The surface this binder covers is a patch of helices and strands on an endonuclease domain-containing protein from Alphaproteobacteria. It mixes nonpolar side chains, including tryptophan, methionine and valines, with threonines and charged residues.

Target sequence: MRSPTPNHAFARKLRSELSLPEKLIWVRIRGREPGRPVFRRQHPVRPYVLDFYCATARLCVEIDGQGHGFGDQPARDERRDAFLHAIGIDVVRIPASTVLDDPETVVEWMWTMARERMARAASAPSV

The starting design is a helical minibinder of 85 residues: DEELVREIRRRLREQGRVVRGVAAASAGEVERLGREALRRASELKSWLRDEIRGASQPVRQLAYSTAFEMFRRMRLVRRTVRARA

In silico complex, binder last:
């Protein structure tokens, strides 16, 4: 029996694969419909990579608590959020446990937030 | 900041009590209580939006978490009203 050998495709998959909470959101939110807010996954804004980003809404949604292993996670999150805010990107964090519990509601909320922001950009302020 | 966090949490708890009232409501009251719950959620959402203007990032994140919970609760309220009305 051939033992599993790590290969380039497997390593690329691990580096490019979404976490389970991210997968649960992505399969529900990847937009292909007219009028629906479009979110991109793993969107680069150097030096960061954003979990989900809607450009027309300038809205970043981050899944909190995905086990990054950094001891100074709160300070890194603060710097990241401040940077994104300074360039006009609103950052919203959602606990991973919340996504695992009810991913459908999370996605509906993400669409609602994006639509509200898009409406403000196009006309009189709302929300 | 500590006072604002306490107030946000207090308002979310109060909204939770209203939502539980809808869950326990009879068919004769469920629509009225549901409307009241939605009205209160709209007011809290507006209040939260105003409070995040100039708030520190930790407070803003709490406000967004609170807004999500309210959103989730209002989906439940609407479903409950439809089921019992």
């Amino acid at each position: 029996m051939r033992s599993p050998t790590p290969n380039h495709a497997f390593a690329r998959k691990l580096r490019s694969e979404l976490s389970l909470p991210e997968k649960l959101i992505w399969v529900r939110i990847r937009g292909r419909e007219p009028g629906r807010p479009v979110f991109r996954r793993q969107h680069p804004v150097r030096p960061y990579v954003l979990d989900f980003y809607c450009a027309t809404a300038r809205l970043c949604v981050e899944i909190d608590g995905q086990g990054h292993g950094f001891g100074d996670q709160p300070a890194r999150d603060e710097r990241r959020d401040a940077f994104l805010h300074a360039i006009g990107i609103d950052v919203v964090r959602i606990p991973a446990s919340t996504v695992l519990d009810d991913p459908e509601t999370v996605v509906e909320w993400m669409w609602t937030m994006a639509r509200e922001r898009m409406a403000r950009a196009a006309s009189a302020p709302s929300v | 900041d500590e006072e604002l966090v306490r107030e946000i949490r207090r308002r979310l708890r109060e909204q939770g009590r209203v939502v539980r009232g809808v869950a326990a409501a009879s068919a004769g009251e469920v629509e009225r209580l549901g409307r009241e719950a939605l009205r209160r959620a709209s007011e809290l959402k507006s209040w939260l939006r105003d409070e995040i203007r100039g708030a520190s990032q930790p407070v803003r994140q709490l406000a967004y978490s609170t807004a999500f919970e309210m959103f989730r609760r209002m989906r439940l309220v609407r479903r409950t009203v439809r089921a019992r009305a």

Every complex described here is modeled, and every binding outcome is a prediction drawn from those models rather than a measurement. Each trial mutates the current lead, meaning the best binder so far, and is judged against it.

## Trial 1

Consider Lys45Ile. Does it raise, lower, or preserve predicted binding? It lowers it. Lys45, on the binder's second helix, forms a salt bridge with target Glu116. Uncharged isoleucine only grazes that glutamate. Binder Arg49 takes over the bridge, apparently without making up the loss, and the starting design remains the lead.

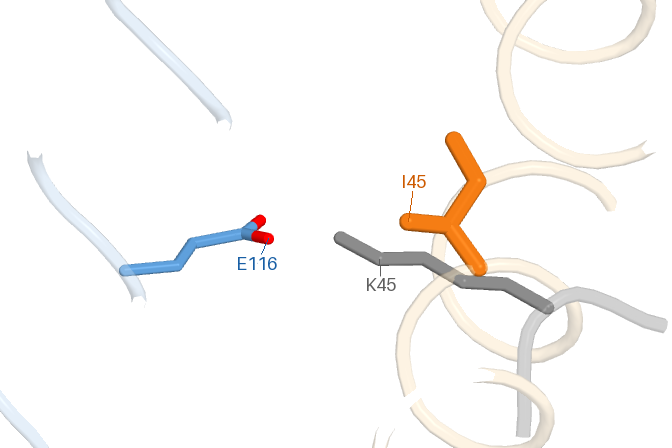
Lys45Ile beside target Glu116, with the old side chain gray, the new one orange and target residues blue. These views use one predicted model apiece and draw its polar contacts as dashes; the text goes by what most predictions agree on, which may be fewer bonds.

## Trial 2

Is Phe68Met a predicted improvement over the current lead? No, it is a large step backward. Phe68, on the binder's third helix, nestles against target Thr98, Thr105, Val106 and Trp109. With methionine, no reliable binding arrangement emerges. Methionine is also nonpolar, so the site may need the broad, rigid ring specifically.

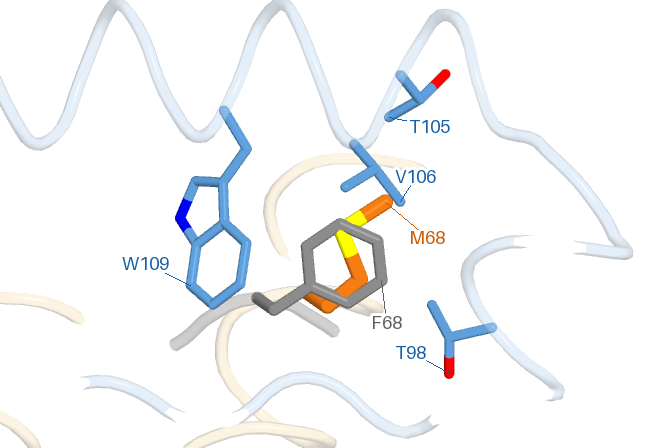
Phe68Met among target Thr98, Thr105, Val106 and Trp109.

## Trial 3

How should Arg72His rank against the current lead in predicted binding? Below it. Arginine and histidine both rest against target Thr105 from the third helix, so the contacts do not explain the drop. The binder keeps Arg72.

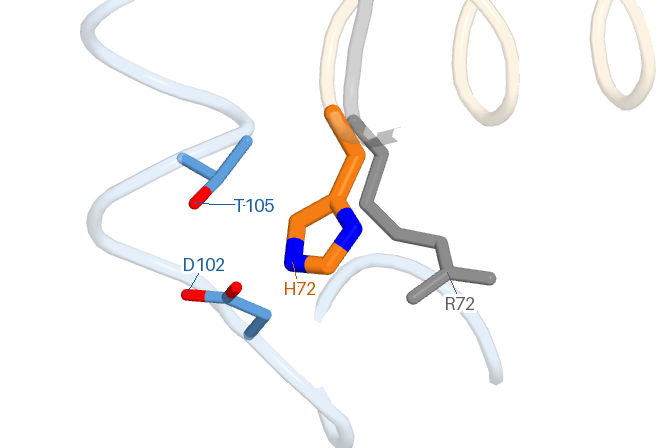
Arg72His near target Asp102 and Thr105.

## Trial 4

Consider Arg49Glu + Phe68Gln. Does predicted binding rise, fall, or hold? It falls sharply. Binder Arg49, on the second helix, has no stable target partner, whereas Phe68 lies against target Val106 and Trp109. The variant cannot be placed with confidence. Losing the ring to a polar amide is a plausible cause, though the two mutations are not separated here.

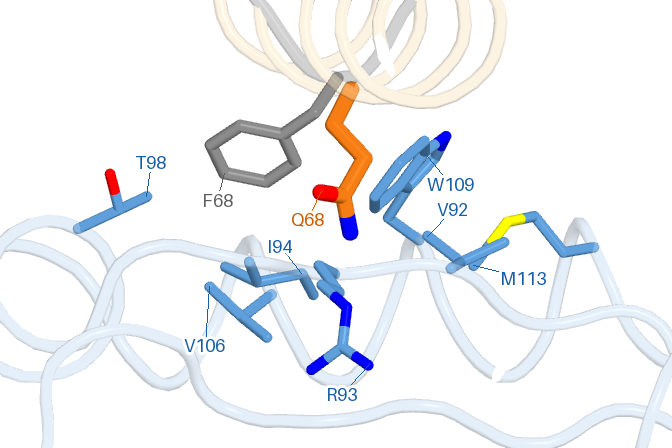
Phe68Gln laid onto the lead's pose, near target Thr98, Val106 and Trp109.

## Trial 5

Is Phe68Arg expected to bind better than the current lead? No, far worse. The ring's packing around target Trp109 again gives way to an uncertain complex. Burying a charge there is probably costly, but with nonpolar methionine also faring badly, the missing ring is the likelier common cause. The binder keeps Phe68.

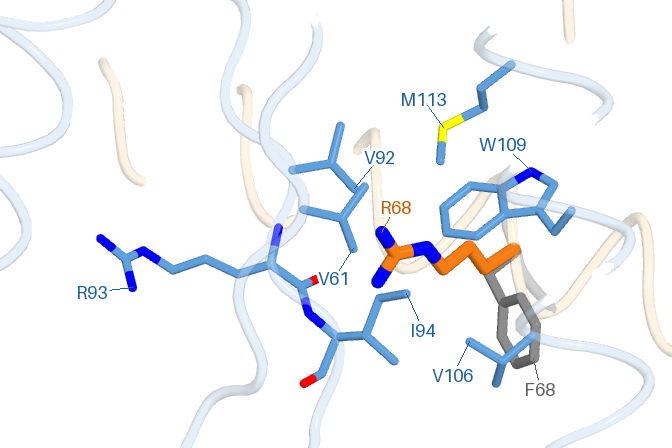
Phe68Arg laid onto the lead's pose, near target Val92, Ile94, Val106 and Trp109.

## Trial 6

Where does Tyr64Asn rank in predicted binding? About level with the current lead, which stays. Binder Tyr64, on the third helix, hydrogen-bonds to target Asp90 and leans on Val92; the shorter asparagine just brushes target Arg93 and Trp109. The binder shifts, its Gln57 leaving target Asp81 and its Arg60 trading a salt bridge with target Asp90 for one with Glu78. That rearrangement may offset the losses.

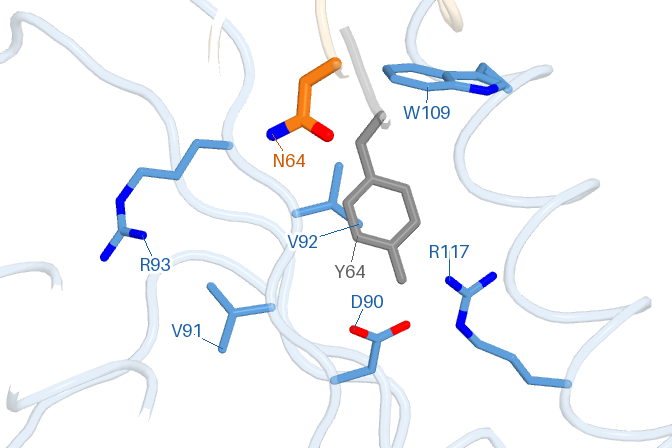
Tyr64Asn near target Asp90, Val92, Arg93 and Trp109.

## Trial 7

Consider Arg75Tyr. Does it raise, lower, or preserve computed binding? It lowers it. From the third helix, binder Arg75 packs against and hydrogen-bonds to target Thr105 and forms a salt bridge with Glu108. Tyrosine retains only a glancing contact with Thr105. This acidic part of the target seems to prefer a flexible, positive side chain, and arginine stays.

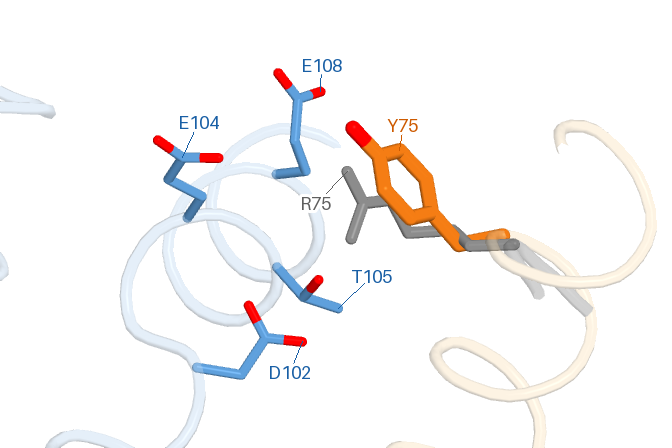
Arg75Tyr beside target Glu104, Thr105 and Glu108.

## Trial 8

Is Phe71Met a predicted improvement on the current lead? No, it is a step backward. Binder Phe71, on the third helix, covers target Thr105, Glu108 and Trp109, while methionine meets only the last two. Binder Tyr64 and Phe68 gain contacts, but Gln57 leaves target Asp81. These mixed changes offer no clear cause, and the lead is unchanged.

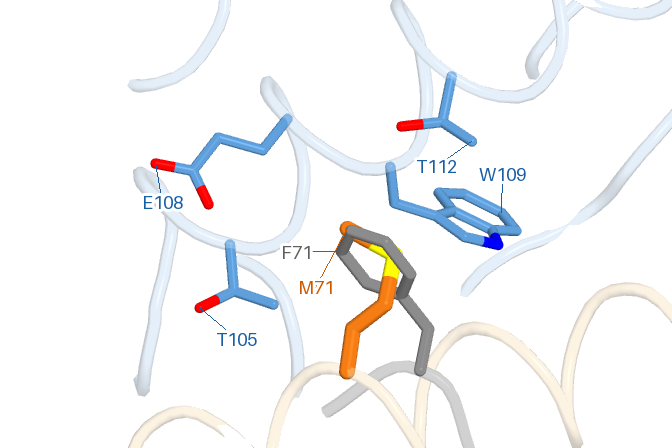
Phe71Met against target Thr105, Glu108 and Trp109.

## Trial 9

How should Arg49Leu + Ser65Arg rank in predicted binding? Above the current lead, so both mutations carry forward. Where binder Arg49 has no lasting contact, leucine lies against target Glu116 and Arg120, whose hydrocarbon stems can suit a nonpolar neighbor. On the third helix, Ser65 only grazes target Arg93, while the longer arginine reaches Pro95.

Binder Asp50 also gains a salt bridge with target Arg120, binder Arg60 a hydrogen bond to target His85, and binder Tyr64 contact with target Met113. Either mutation, or both, could be responsible for the gain.

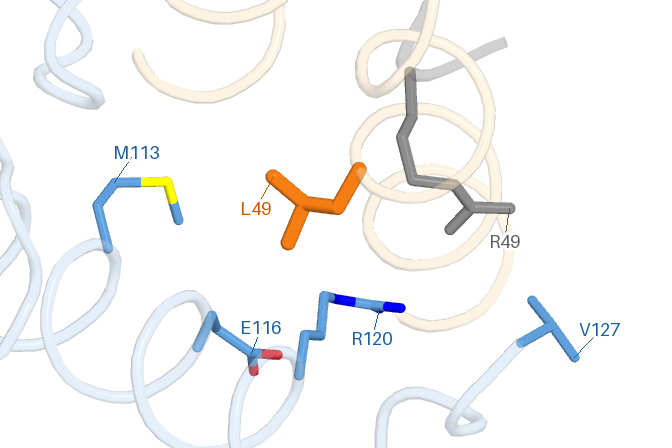
Arg49Leu near target Met113, Glu116 and Arg120.

## Trial 10

Consider Phe71Arg. Does predicted binding rise, fall, or hold? It falls steeply, and the mutation is dropped. In the current lead, Phe71 sits against target Thr105, Glu108, Trp109 and Thr112. Arginine yields no dependable pose, suggesting that a long, charged side chain fits poorly here despite the nearby glutamate.

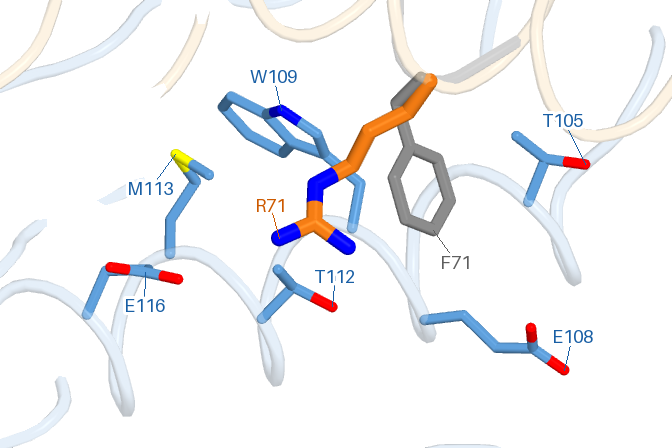
Phe71Arg laid onto the lead's pose, near target Glu108, Trp109 and Thr112.

## Trial 11

Is Lys45Ile, made on the current lead, a predicted improvement? Yes, and it carries forward. Lysine contacts target Met113 and pairs with Glu116, whereas isoleucine merely skims Met113. Elsewhere, binder Ser46 gains a hydrogen bond to target Arg120, and binder Leu49 and Phe68 reach target Met113 and Ile94, respectively. Binder Tyr64 and Phe71 lose their respective packing against target Trp109 and Thr105.

The same mutation ranks worse in trial 1, so context matters. Perhaps, with Leu49 one turn away, a continuous nonpolar patch is worth more than the salt bridge.

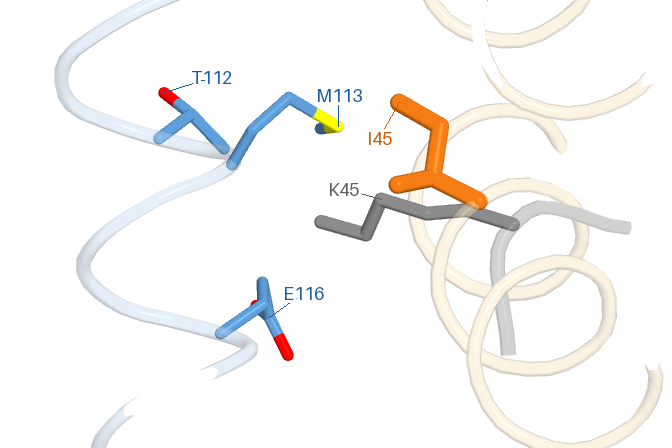
Lys45Ile near target Thr112, Met113 and Glu116.

## Trial 12

How should Phe71Val rank in predicted binding? Far above the current lead, which it replaces. Valine keeps the ring's contacts with target Glu108 and Trp109 and gives up Thr112. Binder Ile45 now settles against target Thr112 and Glu116, and binder Arg72 against target Thr105. A compact side chain may let the helices seat better than phenylalanine, methionine or arginine does, although those comparisons involve different leads.

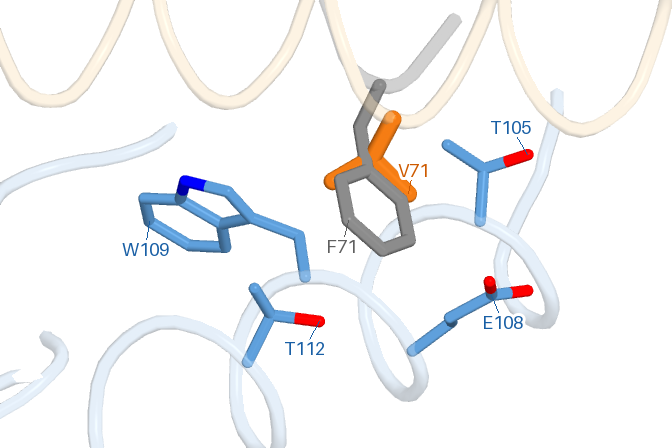
Phe71Val beside target Glu108, Trp109 and Thr112.

## Trial 13

Consider Arg60Pro + Arg65Met. Does the pair raise, lower, or preserve predicted binding? It roughly preserves it, and the lead stands. Early in the third helix, proline gives up Arg60's contact with target His85 and salt bridge with Asp90. Methionine leaves target Pro95 and only brushes Arg93 and Trp109. Binder Gln57 and Gln61 lose hydrogen bonds too, so this polar region appears forgiving.

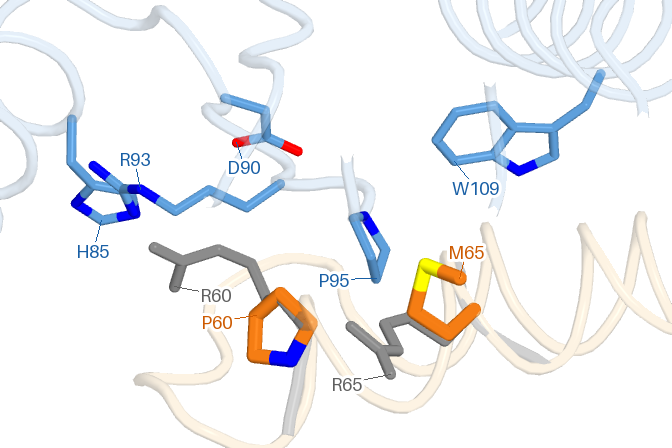
Arg60Pro + Arg65Met near target His85, Asp90, Arg93 and Pro95.

## Trial 14

Is Leu12Ala expected to improve on the current lead? No, it is on par and is not kept. Neither side chain makes steady contact with the target from the binder's first helix, which probably explains the indifference. Binder Gln57 stops packing against target Asp81 at no evident cost.

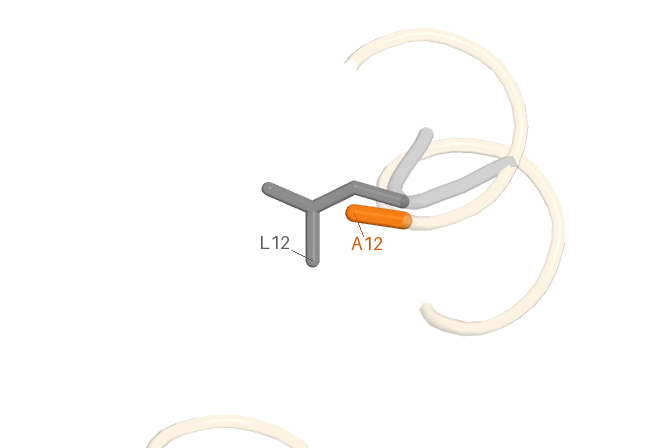
Leu12Ala, with no target residue close enough to draw.

## Trial 15

Where does Arg65Gln rank in computed binding? Level with the current lead, which keeps arginine. Contact with target Pro95 gives way to a faint touch on Arg93, and binder Gln57 again loses its packing against target Asp81. The Pro95 contact therefore seems dispensable in this lead.

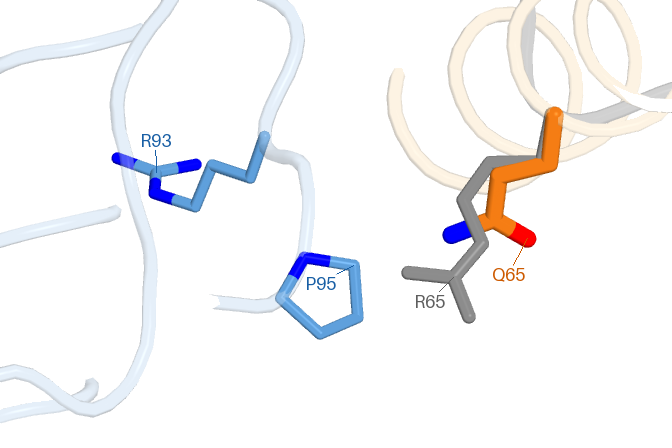
Arg65Gln beside target Arg93 and Pro95.

## Trial 16

Consider Arg53Val + Ala67Arg. Does predicted binding rise, fall, or hold? It falls a long way, and neither mutation is kept. Binder Arg53 lies in a loop with no regular target contact, while Ala67, on the third helix, fits against target Met113. The variant has no trustworthy pose. Arginine may crowd a space suited to a methyl group, but the loop mutation could also contribute.

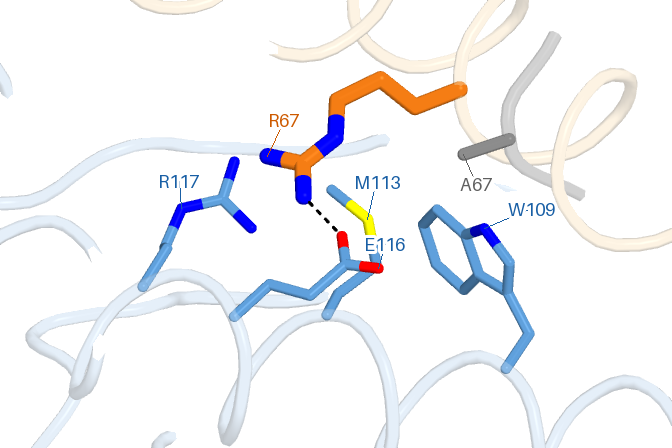
Ala67Arg near target Trp109, Met113, Glu116 and Arg117.

## Trial 17

Is Arg78Pro a predicted improvement over the current lead? No, it is a large step backward, so arginine stays. Binder Arg78 forms a salt bridge with target Glu108, and proline has no steady partner. Binder Ile45 moves from target Thr112 to Met113, which binder Leu49 leaves. Besides removing the charge, proline lacks a backbone amide hydrogen and may distort the third helix.

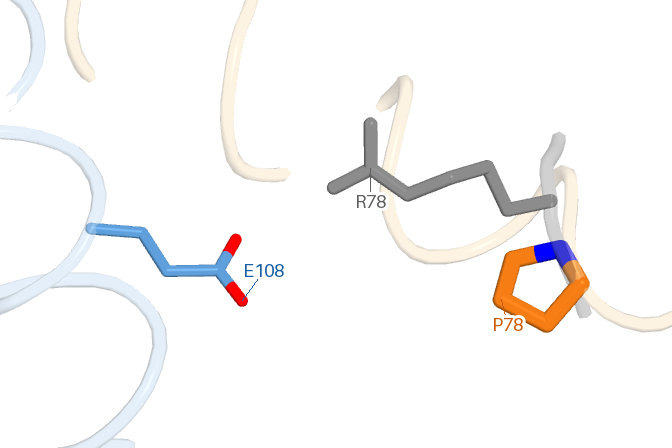
Arg78Pro beside target Glu108.

## Trial 18

How should Gln57Arg rank in predicted binding? Level with the current lead, so it is not adopted. Early in the third helix, binder Gln57 hydrogen-bonds to target Asp81 and the Val91 backbone. Arginine still packs against Asp81 and trades those bonds for a salt bridge with it, but also approaches the positive target Arg93. The gains and losses may cancel.

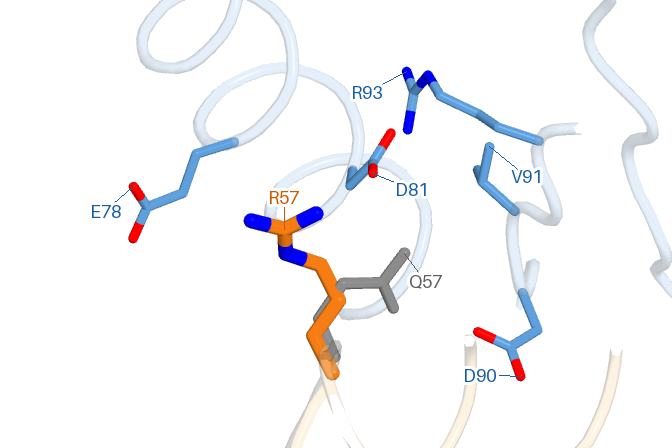
Gln57Arg near target Asp81, Val91 and Arg93.

## What the predictions favor

The best design is the variant from trial 12, carrying Lys45Ile + Arg49Leu + Ser65Arg + Phe71Val, and its predicted binding is far better than the start's.

Its sequence: DEELVREIRRRLREQGRVVRGVAAASAGEVERLGREALRRASELISWLLDEIRGASQPVRQLAYRTAFEMVRRMRLVRRTVRARA

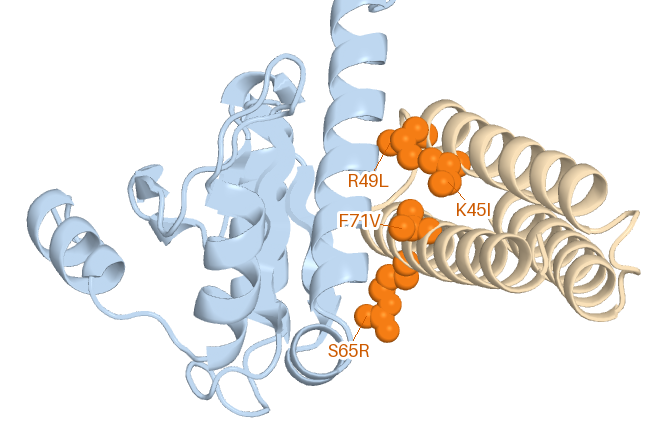
The whole final complex, with the target pale blue, the binder pale orange and side chains that differ from the start as orange spheres.

The predictions favor a nonpolar center on the binder's third helix, with size matched to position: aromatic Phe68 against target Val106 and Trp109, compact Val71 against target Glu108 and Trp109, and probably a small residue such as Ala67 against target Met113. Further along, they favor arginines at binder positions 72, 75 and 78, facing target Thr105 and the acidic Glu104 and Glu108.

On the second helix, they favor nonpolar Ile45 and Leu49 across target Thr112, Met113, Glu116 and Arg120, although isoleucine helps only in the design already carrying Arg49Leu + Ser65Arg. Binder positions 12, 57, 60, 64 and 65 tolerate the replacements tried.

The changes to avoid, by these predictions, are removing the binder's ring at 68, putting methionine or arginine at 71, histidine at 72, tyrosine at 75 or proline at 78, and probably adding bulk at 67.